Student: The target is the Peptidase M15A C-terminal domain-containing protein: MDRQEIIDALKGYFGIGELVCDHIHARWGDHSWQFLDTDYLHCLLILRRDVLKVRMACNHGGHHQRGMRCNRCGLVLTKKRPYISAHVLGKAGDFTVEGMTAEQARGLIKANADKFPCRVRIEGGVSWLHFDVIDQVGVAEKVYEFRV

The starting minibinder is: SKAAKEIKRQILSYLEAYIRSGNRKEKESILMALLINAVDIMAEDGDTDFKKEFYKLISKRTDDNKGELKKFLFKIIDKYLDKEDREFLKKKFQ

Folding the sequences together gives this model.
Amino acid sequence: MDRQEIIDALKGYFGIGELVCDHIHARWGDHSWQFLDTDYLHCLLILRRDVLKVRMACNHGGHHQRGMRCNRCGLVLTKKRPYISAHVLGKAGDFTVEGMTAEQARGLIKANADKFPCRVRIEGGVSWLHFDVIDQVGVAEKVYEFRV
Amino acid sequence: SKAAKEIKRQILSYLEAYIRSGNRKEKESILMALLINAVDIMAEDGDTDFKKEFYKLISKRTDDNKGELKKFLFKIIDKYLDKEDREFLKKKFQ
């Protein structure tokens, strides 16, 4: 799939205002899709459609910083310089998965590692599903679970 | 100007991450994040031309941008920064 085909498919599952912070969405609208990393978008589509197969909520129900972040976001703005996280790069999202715990979702991701076109990371030990495509040096696993 | 100082600050804050990055895709993502913030600063200061140009650039984004984000950063550097900073930063963002 090319980038536009991936985006078109994702629009069936997510609104862009859910995947980016309010500052980006207010200033860029639907063009905000173009700020998200292509590998992230592709892996997110596979995750939603082919692996979890249930509703995933990112910036929903009072959450505003689970998607892509800009330098105006509270989790970034409080630093003396921009904190360059996976969220700042448009390579990450934090999700609530309908009908399952984050640990159950992580288990499904690990069991379906071969479906992803690139390495993905998940965060263990948290009550939400963190999902990103940051390149982790020295890691061979297709699905890498990290802990902070 | 205040905008020029803030744009320089934004560019410098991403410089270390860009230099440390081990691959082209990550460098492109760092440039994208930098440019989103920089064009918003310029637009808030009344310079909307770069935001309009950046909008057109990203509307046709593909998996292979062939250095278009870097070229766009260099246009910003040329307009807002002095000669010494331009030479230094362009060399670092090659």
């Amino acid at each position: 799939m090319d980038r536009q085909e991936i985006i078109d498919a994702l629009k069936g599952y997510f609104g862009i205002g859910e995947l980016v912070c309010d500052h980006i969405h207010a200033r860029w609208g639907d063009h905000s899709w173009q700020f998200l990393d292509t590998d992230y978008l592709h892996c997110l589509l596979i995750l939603r459609r082919d692996v979890l197969k249930v509703r995933m909520a990112c910036n929903h129900g009072g959450h505003h910083q689970r998607g892509m972040r800009c330098n105006r976001c509270g989790l970034v703005l409080t630093k003396k310089r921009p904190y360059i996280s996976a969220h700042v790069l448009g390579k990450a999202g934090d999700f609530t998965v309908e009908g399952m715990t984050a640990e159950q979702a992580r288990g499904l991701i690990k069991a379906n590692a071969d479906k992803f076109p690139c390495r993905v990371r998940i965060e263990g030990g948290v009550s939400w599903l963190h999902f990103d495509v940051i390149d982790q040096v020295g890691v061979a696993e297709k699905v890498y679970e990290f802990r902070v | 100007s205040k905008a020029a100082k803030e744009i320089k600050r934004q560019i410098l804050s991403y410089l270390e991450a860009y230099i440390r990055s081990g691959n082209r895709k990550e460098k492109e993502s760092i440039l994208m994040a930098l440019l989103i913030n920089a064009v918003d600063i310029m637009a808030e200061d009344g310079d909307t031309d770069f935001k309009k140009e950046f909008y057109k650039l990203i509307s046709k984004r593909t998996d292979d941008n062939k250095g278009e984000l870097k070229k766009f950063l260099f246009k910003i550097i040329d307009k807002y920064l002095d000669k010494e900073d331009r030479e230094f930063l362009k060399k670092k963002f090659q």

Structures and binding effects here are model predictions, so experiments might show something different.

How would you characterise the effect of Y14->D/E44->P on binding?

Tutor: Unfavourable: predicted binding suffers. Binder D14 stays against target I84 but trades tyrosine's hydrogen bond to N71 for a salt bridge with R81. Binder P44 loses glutamate's salt bridges to target R27 and R72, although binder D40 takes them up. Proline may also strain helix 2, but either mutation could be responsible.

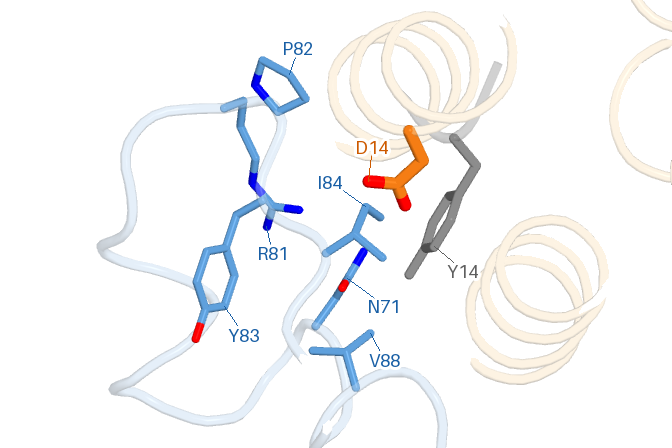
Y14->D, with the old side chain gray, the new one orange and target residues, including N71, R81 and I84, blue. Only one of the repeated predictions is pictured each time, with dashes for its possible hydrogen bonds; a bond that most other predictions lack is treated as absent in the text.

Student: Were the binder to carry N23->D/I30->E, how would it fare against the parent?

Tutor: Likely worse, and in a different pose. Binder position 23, in a loop, loses its faint contact with target D135. In helix 2, E30 still meets target L89, as isoleucine did, and pairs with K91, but it also approaches the like-charged D37. Repulsion may offset the new salt bridge.

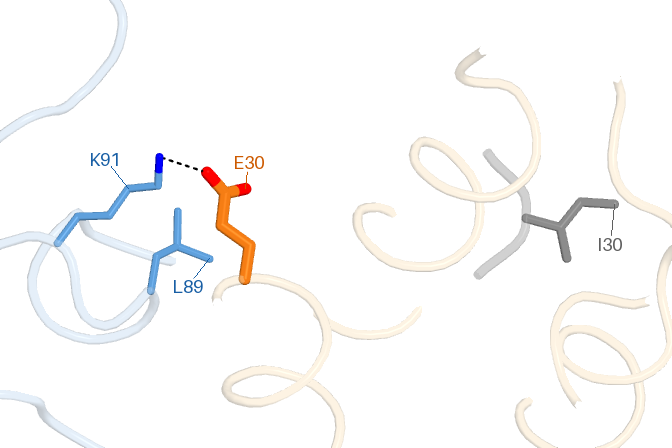
I30->E near target L89 and K91, with the old binder laid onto the new pose.

Student: What's I30->M/E44->F likely to do to binding?

Tutor: Likely diminish it sharply. The parent's I30 rests on target L89, and its E44 pairs with R27 and R72, which uncharged phenylalanine cannot do. The variant has no reliable placement, so its contacts are unknown.

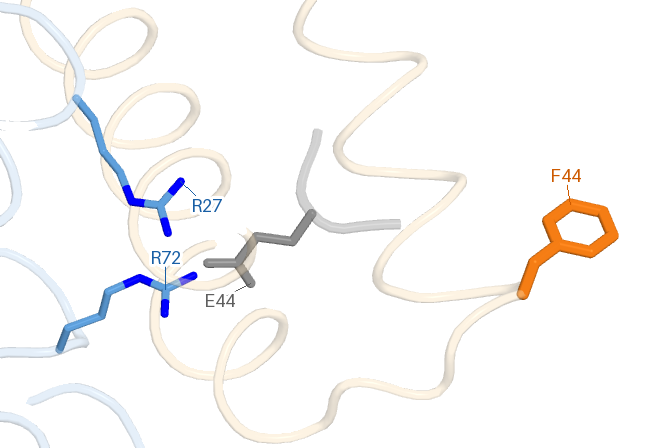
E44->F near target R27 and R72, with the variant laid onto the parent's pose.

Student: Would you expect I30->P/N37->H to destabilise the complex?

Tutor: Yes, it is likely destabilised, and the pose changes. Binder P30 leaves target L89 and only grazes K91. Binder H37 exchanges asparagine's hydrogen bond to the target's N71 backbone for one to the V88 backbone, and lies against C70. Proline, lacking a backbone NH, may also disturb helix 2.

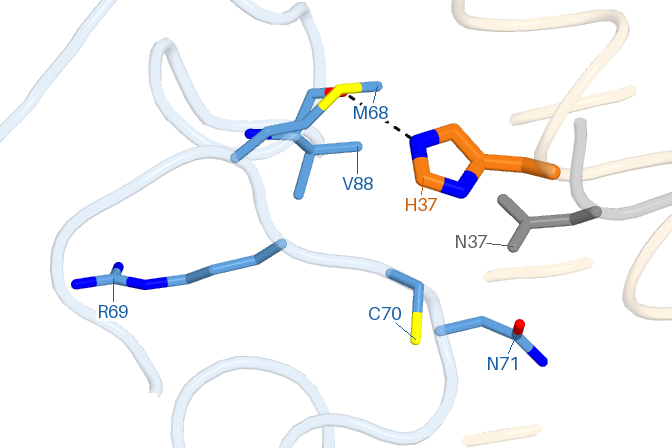
N37->H near target C70, N71 and V88.

Student: Should I30->T/I36->V be considered a gain-of-binding variant?

Tutor: No, it is predicted to lose binding, again in another pose. Binder T30 merely brushes target L89 and K91, while V36 keeps isoleucine's contact with target F35 and adds W28. Isoleucine may suit position 30 best, though every replacement so far comes with a second mutation.

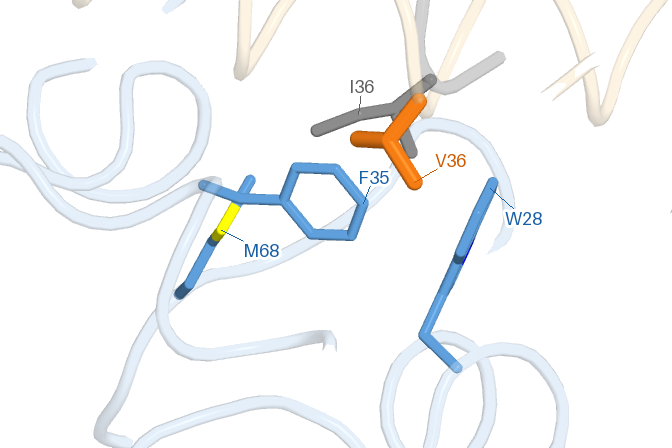
I36->V near target W28, F35 and M68.

Student: How would you characterise R9->L?

Tutor: Neutral: predicted binding is essentially unaltered, and the parent stays. Neither side chain at this helix 1 position makes lasting contact with the target.

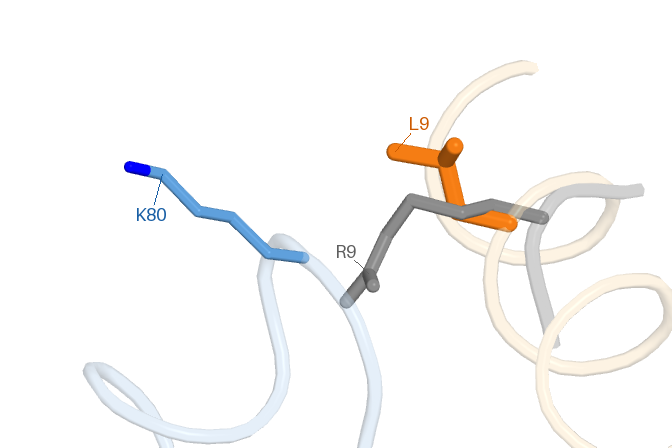
R9->L near target K80.

Student: How would a binder carrying S13->I/D40->N fare?

Tutor: Likely better, so it becomes the parent. In helix 1, I13 offers target P82 more hydrophobic surface than serine did. In helix 2, D40 lay against target R27; N40, whose amide can both donate and accept, hydrogen-bonds to R27 and W28. Either mutation could drive the gain, which comes despite binder Q10 and Y14 losing their hydrogen bonds to target N71.

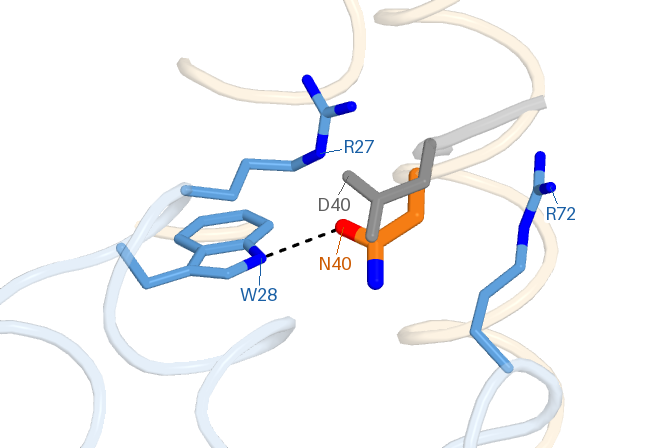
D40->N near target R27, W28 and R72.

Student: What's the binder's L35->F likely to do to binding?

Tutor: Likely enhance it, and it is carried forward. Neither residue at this helix 2 position steadily touches the target. However, binder M32 regains contact with the target's F35, and binder I36 reaches I24 and M68, while N40 loses its bond to W28. Perhaps the larger ring adjusts the binder's own packing and seats the helix better.

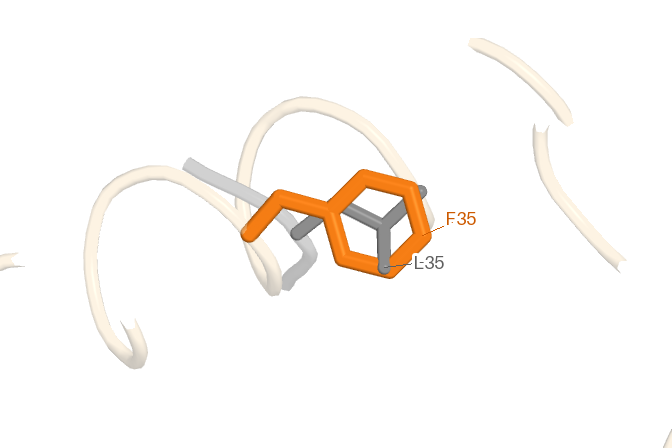
L35->F, with no target residue close enough to draw.

Student: Would you expect R61->Y to destabilise the complex?

Tutor: Yes, the predicted destabilisation is large. From a binder loop, R61 hydrogen-bonds to the target's Q34 backbone and lies against R3, despite their like charges. Tyrosine holds neither contact, suggesting that arginine's reach and hydrogen-bond donors outweigh the repulsion.

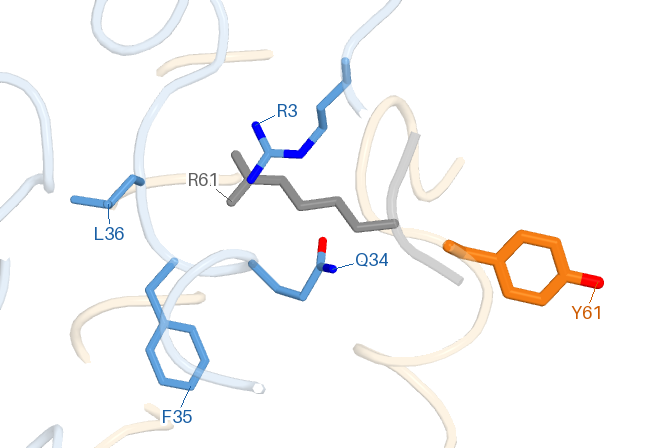
R61->Y near target R3, Q34, F35 and L36.

Student: Is Y14->F/K79->A a gain-of-binding variant?

Tutor: Yes, it is predicted to gain binding and becomes the parent. Binder F14 lies against target I84 and V88, just as tyrosine did. The hydroxyl no longer had its N71 bond, so removing it may suit this hydrophobic patch. Position 79, in helix 4, has no lasting target contact either way, but could contribute indirectly.

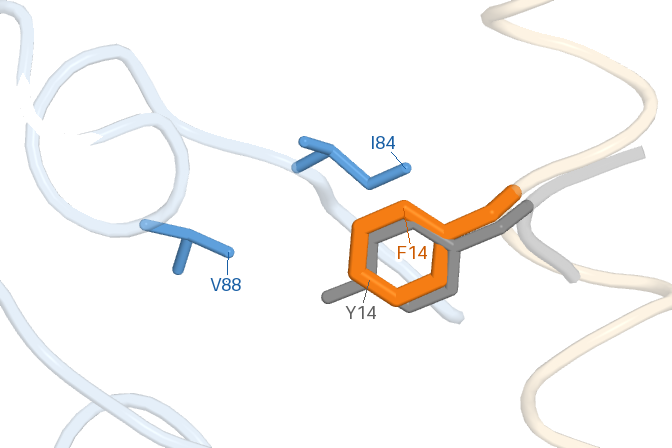
Y14->F near target I84 and V88.

Student: How would you characterise F72->R/I76->A?

Tutor: Strongly unfavourable in the prediction. Neither helix 4 position steadily touches the target before or after, yet binder Y55 loses its hydrogen bond to target H31, and I58 its contact with Q34. Removing two large hydrophobic side chains may weaken the core supporting helix 3.

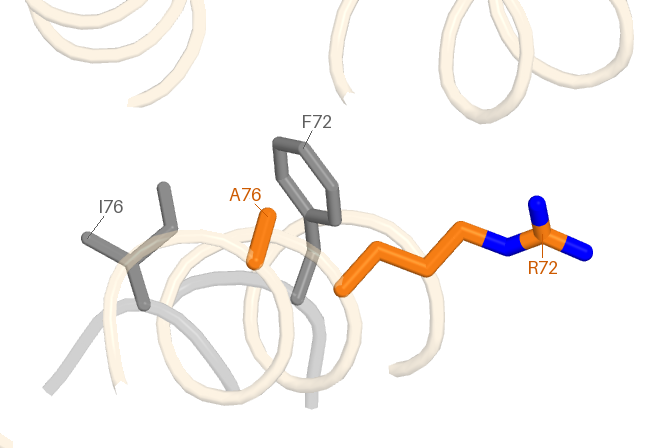
F72->R/I76->A, with no target residue close enough to draw.

Student: Were the binder to carry A33->P, how would it fare?

Tutor: Likely far worse. Binder A33 nestles against target V88 and L89, whereas the variant has no trustworthy pose. Proline probably distorts helix 2 just where it meets the target.

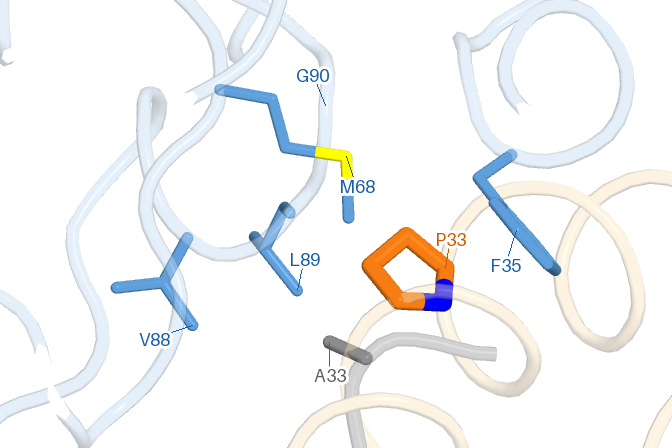
A33->P near target F35, M68, V88 and L89.

Student: What's I36->L/R61->Q likely to do to binding?

Tutor: Likely diminish it. Binder L36 keeps target I24 and F35 but exchanges M68 for C70. The shorter Q61 only skims target R3 and Q34, losing arginine's backbone hydrogen bond, as tyrosine did.

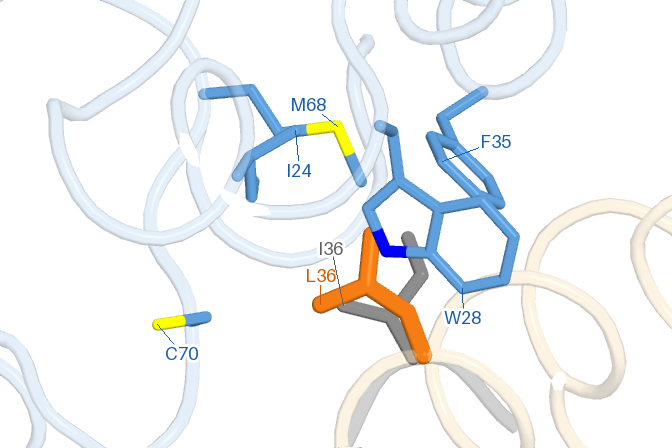
I36->L near target I24, F35, M68 and C70.

Student: Would you expect K71->D/F72->R to destabilise the complex?

Tutor: Yes, it is likely destabilised severely. Binder position 71 stays off the target. Unlike phenylalanine, binder R72 reaches the target's Q34 and L36 backbone, but sits beside the like-charged R3. Meanwhile binder F54 loses target F35, and Y55 its bond to H31. Both variants containing F72->R fare poorly, which suggests a structural role for phenylalanine, though neither isolates it.

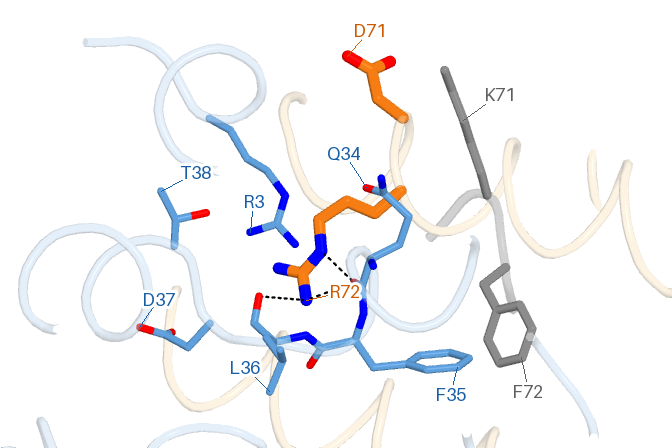
K71->D/F72->R near target R3, Q34 and L36, with the old binder laid onto the new pose.

Student: Should I36->L alone be considered a gain-of-binding variant?

Tutor: No, it loses predicted binding. Binder L36 retains target I24 and F35 but misses M68, and binder N40 slips off target R72. Leucine is the same size as isoleucine, so the branching pattern probably matters here.

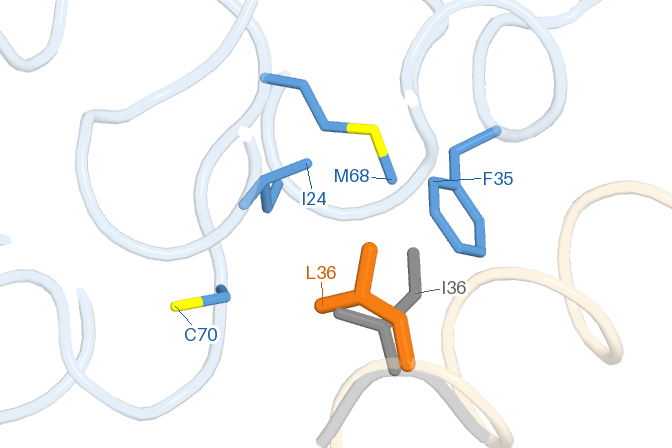
I36->L near target I24, F35, M68 and C70.

Student: How would you characterise K90->T?

Tutor: Neutral: predicted binding is about the same, so the parent stays. This helix 5 position has no lasting target contact with either side chain.

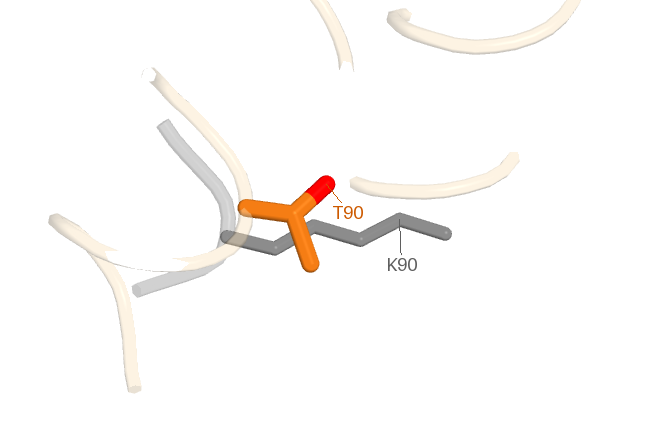
K90->T, with no target residue close enough to draw.

Student: Which design comes out best overall?

Tutor: The one carrying S13->I/Y14->F/L35->F/D40->N/K79->A, predicted to bind far better than the start, with a confidently modelled interface: SKAAKEIKRQILIFLEAYIRSGNRKEKESILMALFINAVNIMAEDGDTDFKKEFYKLISKRTDDNKGELKKFLFKIIDAYLDKEDREFLKKKFQ

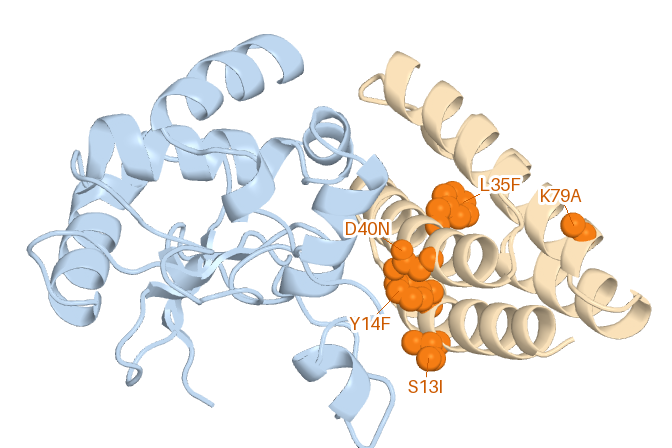
The final complex, with the target pale blue, the binder pale orange and side chains that differ from the start as orange spheres.

Student: What does this target want from a binder?

Tutor: The predictions favor hydrophobic coverage of two patches. Binder I13, F14, I30 and A33 cover target P82, I84, V88 and L89. Binder M32, I36, V39, F54, Y55 and I58 gather around target W28 and F35, with isoleucine preferred over leucine at 36 and also reaching I24 and M68.

Around these, the favored design has polar partners: binder N37 and N40 for target N71, N40 also for R27, E6 and E44 for R72, Y55 for H31, and R61 for the Q34 backbone. Behind the interface, it has phenylalanine at binder position 35 and keeps F72 and I76, while positions 9 and 90 tolerate the changes tried.

The predictions argue against proline in helix 2, against replacing R61 and, less certainly because those mutations come paired, against replacing I30, E44 or F72 or putting an acid at 14.